# Substitutions in a nanobody against a DUF1971 domain-containing protein

The target was a DUF1971 domain-containing protein from Alphaproteobacteria.

Target sequence: MSDPDIQVSRAQPYRSTPIFDENSLPVALRERHDTKPGVWGLIRVLEGRLKLTILDPLYEAILEPDRPGVVIPQQPHFVTPIGAMKMQVDFYKEPPSTEP

Starting nanobody, numbered sequentially along the chain: QVQLVESGGGSVQAGGSLRLSCAASGRTSRLYTMAWFRQAPGKERENVAVILIGPGLTYYAESVKGRFTISRDNAKNTVYLQMNSLKPEDTAVYYCAASERYSRLNASPSLYDYWGQGTQVTVSS

The two are predicted to dock like this:
């Protein structure tokens, strides 16, 4: 019948950024940017809060340690620290999953 | 909490179209995913389509690919299901569902935290 199955996939990242805080987060990530073709981003907050803005269509979400953000290949976006925070981006060549 | 309200159901002849809407209200800021499910009499509830709210990524059950389109109004916390080329086997109660948990395009009903009341779609031959 239906394919795909009702199954959570455990994709693995092929690369991750350093851990950034509100002072070390590069300007490039605070301004409009996107990922390469075929590359997904999982934006993880380790401490504090980070606002994710996706630009087309416009969508804003507050990211927290239990609420990562997902960006699809070539999707324009940027992030904005909300006070003190730590974050890291994981890059995938397929859609990521955070389910166990 | 989040409340989901479906609308747009009804009766249509085979080959026709319907557009379902699902408006989300309440504490919607933590939603990752919205989906449409359907349940025909005597059958288990099955996924029809899924959309990731932020990135807009979609998934469709094989039985509806090319005929149904899930979409989202980025300003209104509303998702739609455009159903074209309807068949009698599409007859079911259609449910909107939403999840606060991120998962890759997930069709399992057990991963959805919030459900609407359902809206009947009837397709006559």
């Amino acid at each position: 019948m239906s394919d795909p199955d009702i199954q959570v996939s455990r994709a693995q990242p092929y690369r991750s950024t350093p851990i950034f805080d509100e002072n070390s987060l590069p300007v490039a990530l605070r301004e409009r940017h996107d990922t390469k073709p075929g590359v997904w981003g999982l934006i993880r907050v380790l401490e504090g809060r980070l606002k994710l803005t996706i630009l087309d269509p416009l969508y804003e979400a507050i990211l927290e340690p239990d609420r990562p953000g997902v960006v699809i290949p070539q999707q324009p976006h940027f992030v904005t620290p909300i006070g003190a925070m730590k974050m890291q981006v994981d890059f995938y060549k397929e859609p990521p999953s955070t389910e166990p | 909490q989040v409340q989901l309200v479906e609308s747009g159901g009804g009766s249509v002849q085979a080959g026709g179209s319907l557009r379902l809407s699902c408006a989300a209200s309440g504490r919607t800021s933590r939603l990752y995913t919205m989906a449409w499910f359907r349940q025909a009499p005597g059958k288990e509830r099955e996924n029809v389509a899924v959309i990731l709210i932020g990135p807009g990524l979609t998934y469709y059950a094989e039985s509806v690919k090319g005929r149904f389109t899930i979409s989202r109004d980025n300003a209104k916390n509303t998702v739609y299901l455009q159903m074209n080329s309807l068949k009698p086997e599409d007859t079911a109660v259609y449910y909107c569902a939403a999840s606060e948990r991120y998962s890759r395009l997930n069709a399992s009903p057990s991963l959805y935290d919030y459900w609407g009341q359902g809206t009947q779609v009837t397709v006559s031959s």

All structures and outcomes were computed rather than measured, with each effect derived by comparing predicted interfaces.

## Step 1: R30G

The predicted change in binding for R30G was a decrease. In the binder's CDR1, R30 had formed salt bridges with target E64 and D66 and lain against target R67 despite their like charges. The glycine variant could not be placed confidently, suggesting that arginine helped anchor the loop.

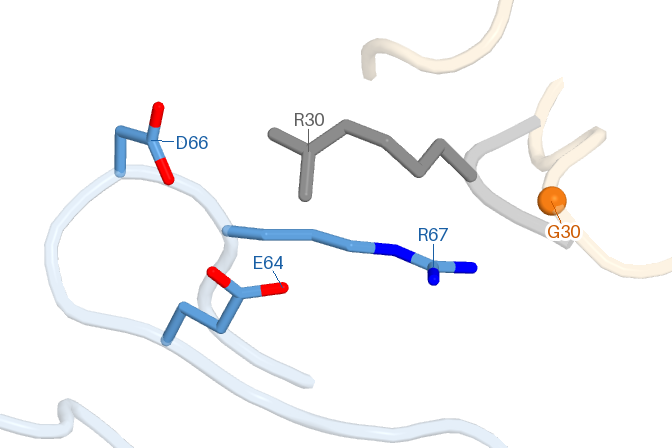
R30G near target E64, D66 and R67, with the old side chain in gray, the new one in orange and target residues in blue. Each close-up shows one of several predicted models, with close polar atoms joined by dashes; only those that persist from model to model count as bonds in the text.

## Step 2: E100V

E100V was evaluated and predicted to bind more weakly than the best design so far, still the starting nanobody. Binder E100, in CDR3, had made no steady target contact, yet valine left the pose uncertain. The contacts did not explain the loss.

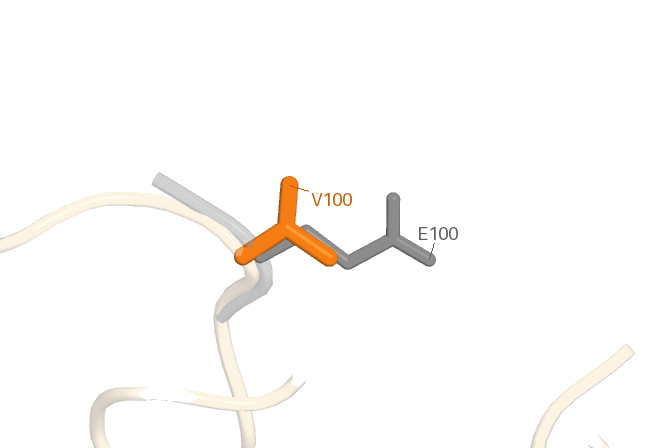
E100V, with the variant laid onto the earlier design's pose.

## Step 3: Y32Q

The Y32Q variant, built from the starting design, was predicted to be the weaker binder. In CDR1, Y32 had rested on target R67 and hydrogen-bonded to the backbone of target R67 and P68. Glutamine gave no reliable pose, perhaps because a flexible amide could not replace the ring's packing.

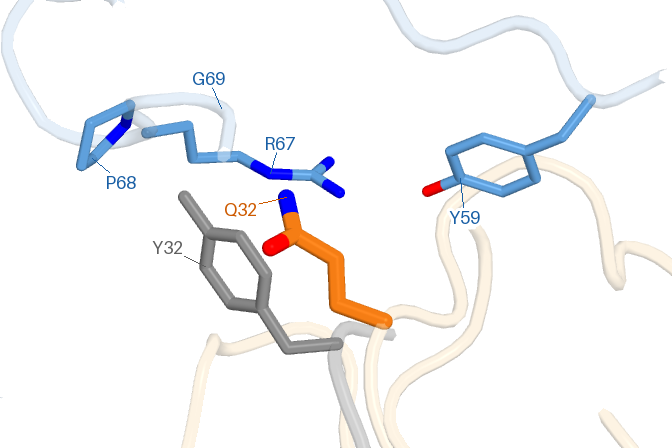
Y32Q near target Y59, R67, P68 and G69.

## Step 4: R101S

For R101S, predicted binding decreased. Binder R101, in CDR3, had only grazed target E99, and the serine variant had no dependable pose. A long, positive side chain may have suited this acidic neighbor.

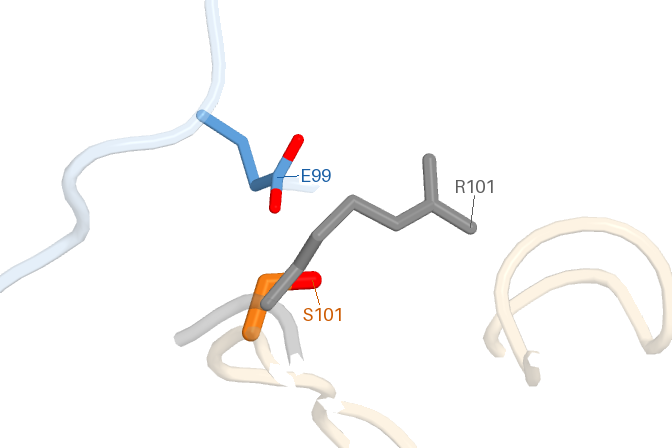
R101S laid onto the earlier design's pose, near target E99.

## Step 5: G54R

On evaluation, G54R was expected to bind more weakly than the starting design. Binder G54, in CDR2, had lightly touched target I54, Y59 and Q75. Arginine left the complex uncertain, possibly for lack of room.

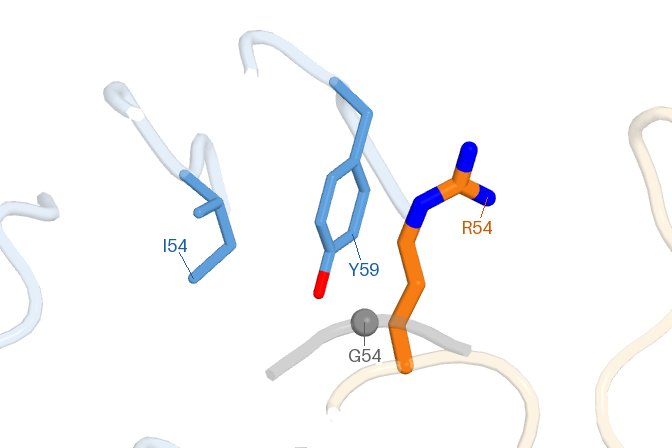
G54R near target I54 and Y59.

## Step 6: Y102F

Built from the starting design, Y102F was predicted to be the stronger binder and was carried forward. In CDR3, Y102 had contacted target V70, P96 and T98, with a backbone hydrogen bond to T98. F102 lay against target P68 and V70 in a shifted pose, where binder L52, P55 and L57 gained packing on target V70, I54 and I72, respectively. Removing the hydroxyl probably suited this largely nonpolar surface.

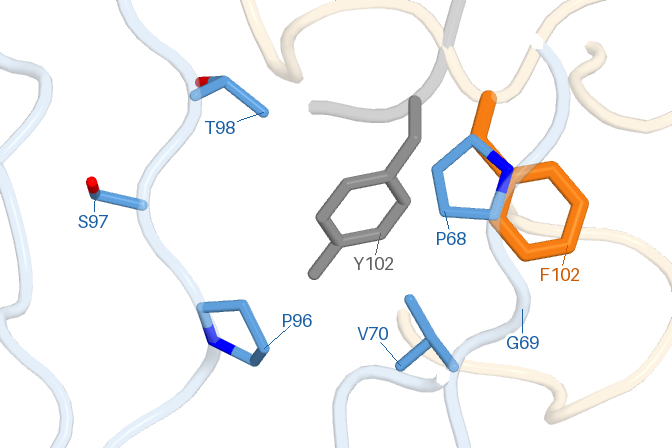
Y102F near target P68, V70, P96 and T98.

## Step 7: L57Y

The predicted change for L57Y was an increase in binding, and the substitution was kept. In CDR2, L57 had contacted target I72 and P95, whereas tyrosine met target W40. The pose shifted: binder R30 gained a salt bridge with target D66 and moved away from target R67, and binder Y32 reached target T98, although binder Y59 lost a hydrogen bond to the target P96 backbone. Aromatic packing and better charge pairing may both have contributed.

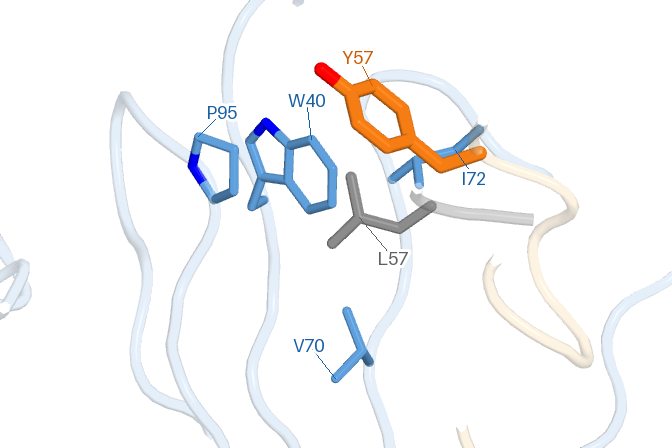
L57Y near target W40, V70, I72 and P95.

## Step 8: S103R

S103R was evaluated and predicted to bind far more weakly than the best design so far. In CDR3, S103 had brushed target P96 and S97, while arginine only grazed target E99. As the pose moved, binder R30 exchanged target D66 for E64, and binder Y32 lost its packing on target R67 and its hydrogen bond to target P68. In this background, arginine appeared to disturb CDR1 for little return.

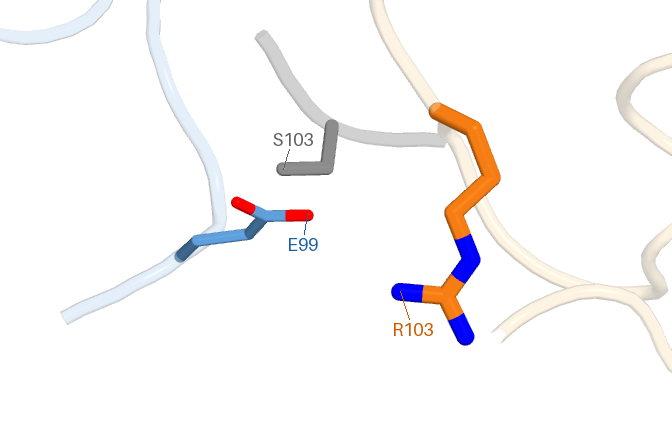
S103R near target E99, with the old binder laid onto the new pose.

## Step 9: L105P

The L105P variant of the best design so far was predicted to be much the weaker binder. Neither residue at this CDR3 position made steady target contact, but binder Y32, R101 and F102 lost packing on target T98, E99 and W40, respectively. Proline restricts the backbone and may have displaced its neighbors in this version of the loop.

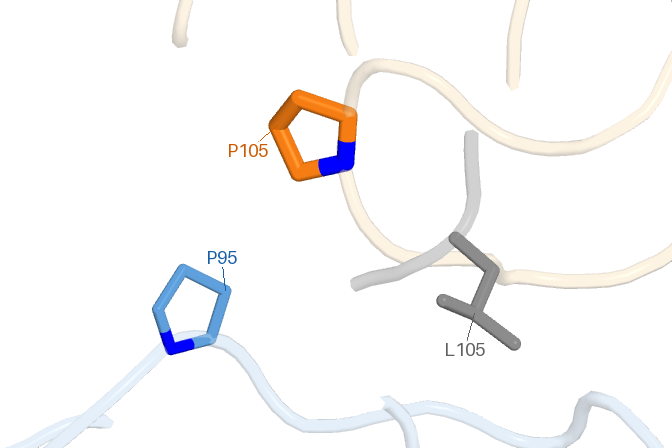
L105P near target P95, with the old binder laid onto the new pose.

## Step 10: G54I

For G54I, predicted binding fell sharply. Glycine had skimmed target I54, P57 and Y59, while isoleucine brushed a wider area without packing firmly. The pose shifted, breaking the salt bridge from binder R30 to target D66 and separating binder I53 from target Y59. As with arginine, added bulk seemed poorly accommodated.

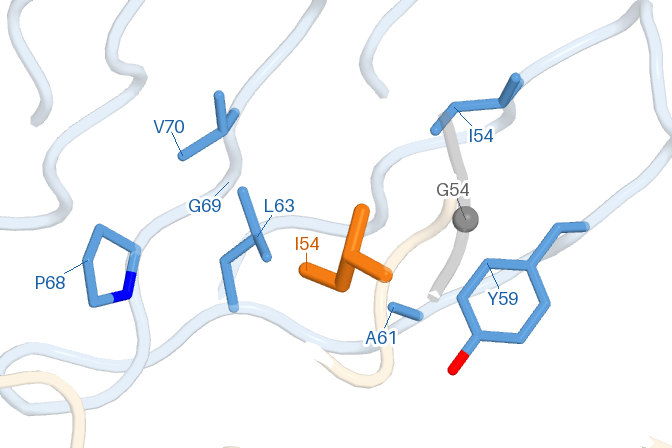
G54I near target I54, Y59, A61, P68 and V70.

## Step 11: R30T, F102W and R104Y

Evaluated together, R30T, F102W and R104Y gave far weaker predicted binding than the best design so far. Threonine lost the salt bridge and hydrogen bond to target D66. Tryptophan spread onto target L42, P68 and V70 but left target W40 and P95 and lost the backbone pairing with target T98. Tyrosine, also in CDR3, gained target W40 but gave up a salt bridge with target E94. The loss could not be assigned to any one substitution.

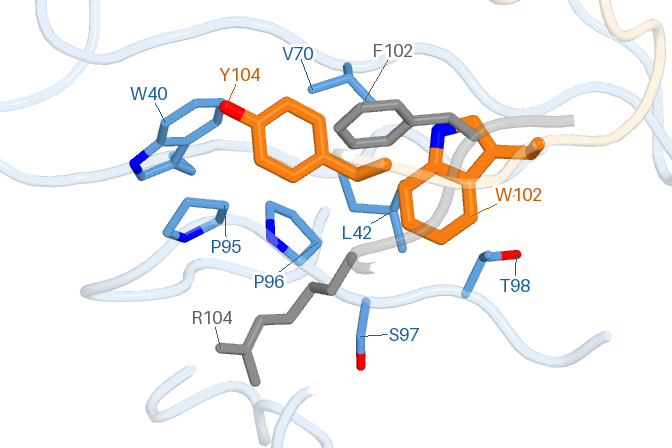
F102W and R104Y near target W40, L42, V70, P95 and T98, with the old binder laid onto the new pose.

## Step 12: R101K

The R101K variant was predicted to be a stronger binder than the best design so far, and replaced it. Both side chains lay against target E99, although only arginine formed a salt bridge. Binder S103 gained packing on target S97, so lysine may have let CDR3 settle better, but its own contacts did not explain the gain.

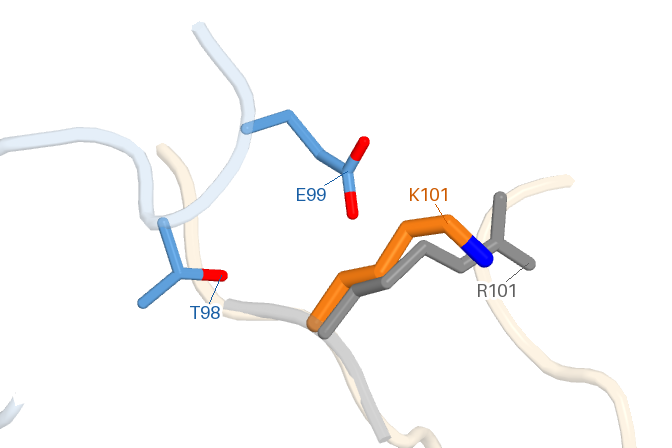
R101K near target T98 and E99.

## Step 13: Y32M, P55L and F102L

The computed change for Y32M, P55L and F102L together was a large decrease in binding. Binder Y32 had engaged target R67, P68 and T98; binder P55, in CDR2, target I54, I72 and Q75; and binder F102, target W40, V70, P95 and T98. No trustworthy pose remained. Replacing a ring in every CDR probably spoiled the fit, though the individual effects were not separated.

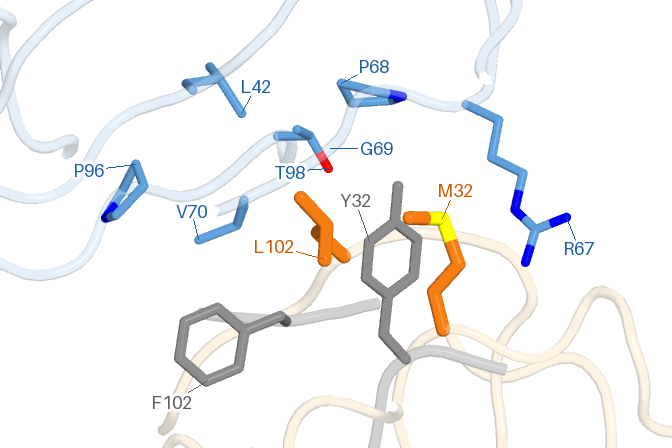
F102L and Y32M near target R67, P68, V70, P96 and T98.

## Step 14: L105P

L105P was evaluated with binder K101 now present, and was predicted to bind far more weakly than the best design so far. Again, neither leucine nor proline touched the target steadily. Binder S29 lost its backbone hydrogen bond to target R67, binder S103 left target S97, and binder R104 lost its salt bridge with target E94, suggesting an indirect effect through loop shape.

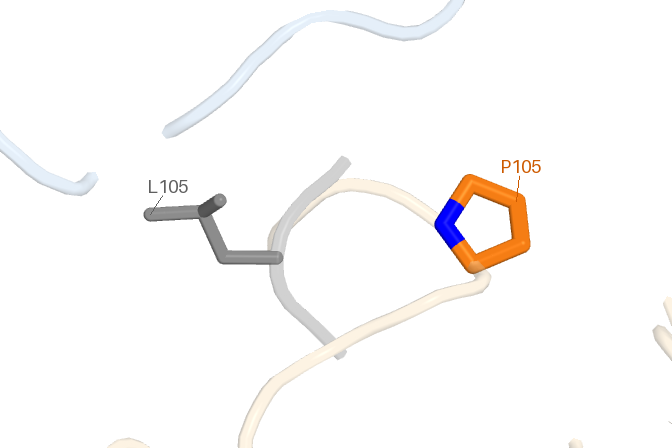
L105P, with the old binder laid onto the new pose.

## Step 15: G54N

Built from the best design so far, G54N was modelled as the weaker binder. Where glycine had made only light contact, asparagine packed against target I54 and hydrogen-bonded to target Q75 and the V70 backbone. However, binder P55 moved from target I54 and I72 to target P57 and Y59. That displacement may have outweighed the new bonds.

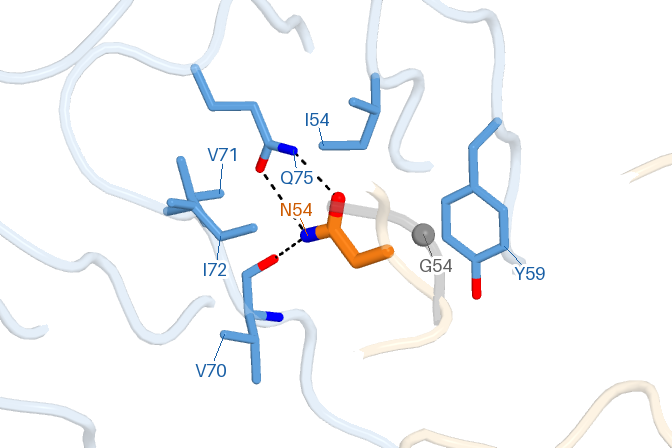
G54N near target I54, Y59, V70, I72 and Q75.

## Step 16: F102Y

For F102Y, predicted binding decreased greatly. Tyrosine retained target V70 and hydrogen-bonded to the target P96 backbone, but lost target W40, P95 and the backbone bonds with T98. The pose shifted, and binder R30 lost its bonds to target D66. Consistent with step 6, the hydroxyl appeared to favor a poorer placement of the ring.

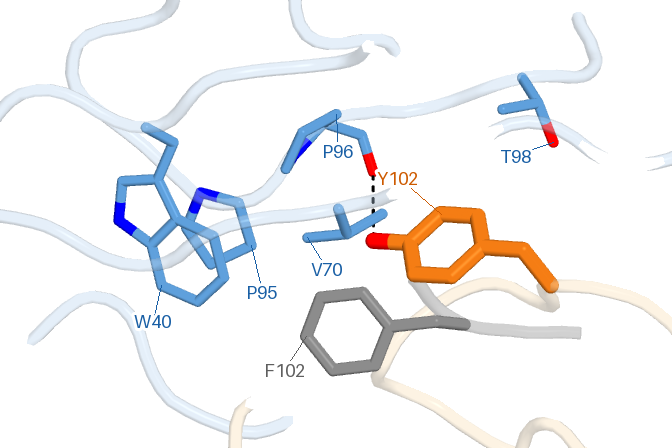
F102Y near target W40, V70, P95, P96 and T98.

## Step 17: R30K

On evaluation, R30K was expected to bind far more weakly than the best design so far. Lysine kept the salt bridge with target D66 and avoided target R67, but lost the hydrogen bond to the D66 backbone. Charge alone seemed insufficient, as arginine's broader guanidinium group can engage side chain and backbone together.

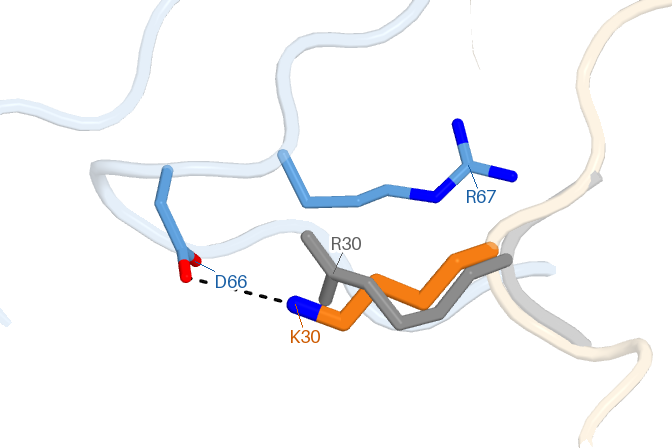
R30K near target D66 and R67.

## Step 18: T33L, S103R and L105P

The variant combining T33L, S103R and L105P was built from the best design so far. It was predicted to be the stronger binder, and all three substitutions were kept. Binder L33, in CDR1, made no steady target contact, like the threonine before it. Binder R103 retained serine's packing on target S97 and added target V8, while P105 reached target I6, which leucine had not. Binder Y32 lost a hydrogen bond to target R67.

S103R and L105P had each been strongly unfavorable alone in earlier designs, so their effects appeared to depend on the surrounding sequence. The substitutions may have reshaped CDR3 jointly, and none could be credited separately.

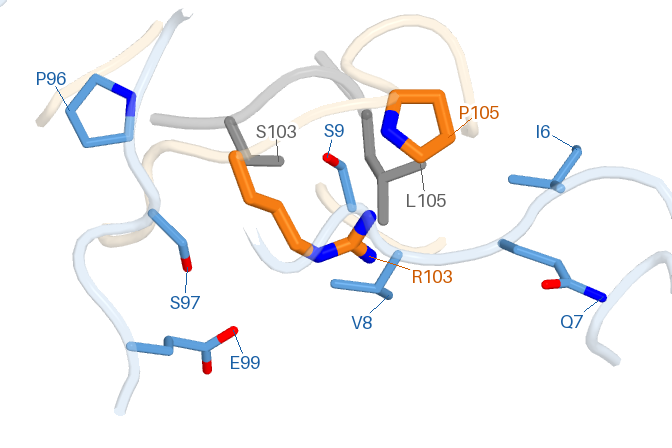
S103R and L105P near target I6, V8, S9 and S97.

## Step 19: L31P

The predicted change for L31P was a large decrease in binding. Both residues at this CDR1 position only grazed target R67, but the pose shifted. Binder S29 lost its backbone hydrogen bond to target R67, and binder R30 its bonds to target D66. Proline probably distorted the backbone that presented these neighbors.

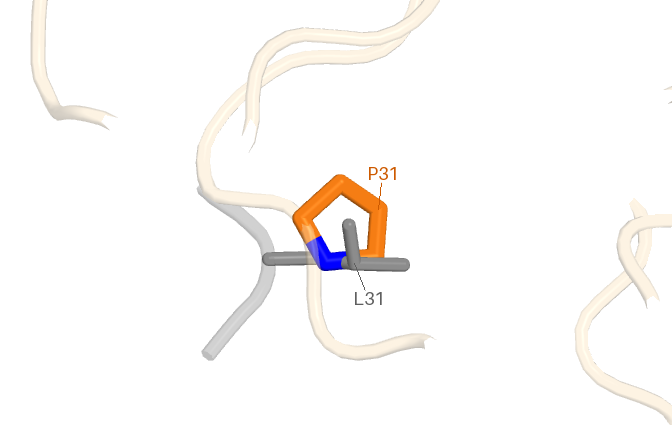
Close-up of L31P in the binder.

## The final design and what the predictions favored

The best design came from step 18 and carried T33L, L57Y, R101K, Y102F, S103R and L105P. It had a confidently modelled interface and was predicted to bind far more strongly than the starting nanobody.

Final sequence: QVQLVESGGGSVQAGGSLRLSCAASGRTSRLYLMAWFRQAPGKERENVAVILIGPGYTYYAESVKGRFTISRDNAKNTVYLQMNSLKPEDTAVYYCAASEKFRRPNASPSLYDYWGQGTQVTVSS

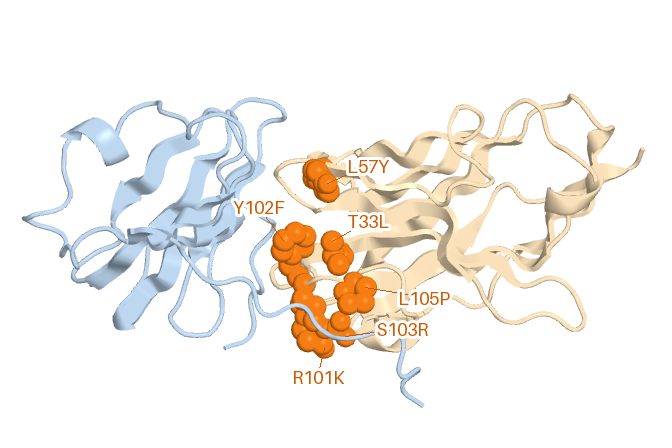
The final complex, with the target in pale blue, the binder in pale orange and side chains that differ from the start as orange spheres.

In the binder's CDR1, the predictions favored arginine at 30, bonded to both the side chain and backbone of target D66, and tyrosine at 32, against target R67 and the P68 backbone. In CDR2, they favored glycine at 54 and an aromatic tyrosine at 57 against target W40. Binder I53 and P55 supplied nonpolar packing on target Y59, I54 and I72, although neither was varied alone.

In CDR3, they favored lysine at 101 beside target E99 and phenylalanine at 102, with its ring among target W40, V70, P95 and P96 and its backbone paired with target T98. Binder R104 added a salt bridge with target E94. Binder R103 and P105 reached target V8 and I6, but were favored only when introduced together with L33.

The predictions argued against any of the side chains tried at binder position 54, a hydroxyl on the ring at 102, proline at 31, valine at 100, serine at 101, and replacing Y32 or R30, even with lysine in the latter case. New local contacts were generally not favored when they cost the binder its hold on target D66 or displaced established packing.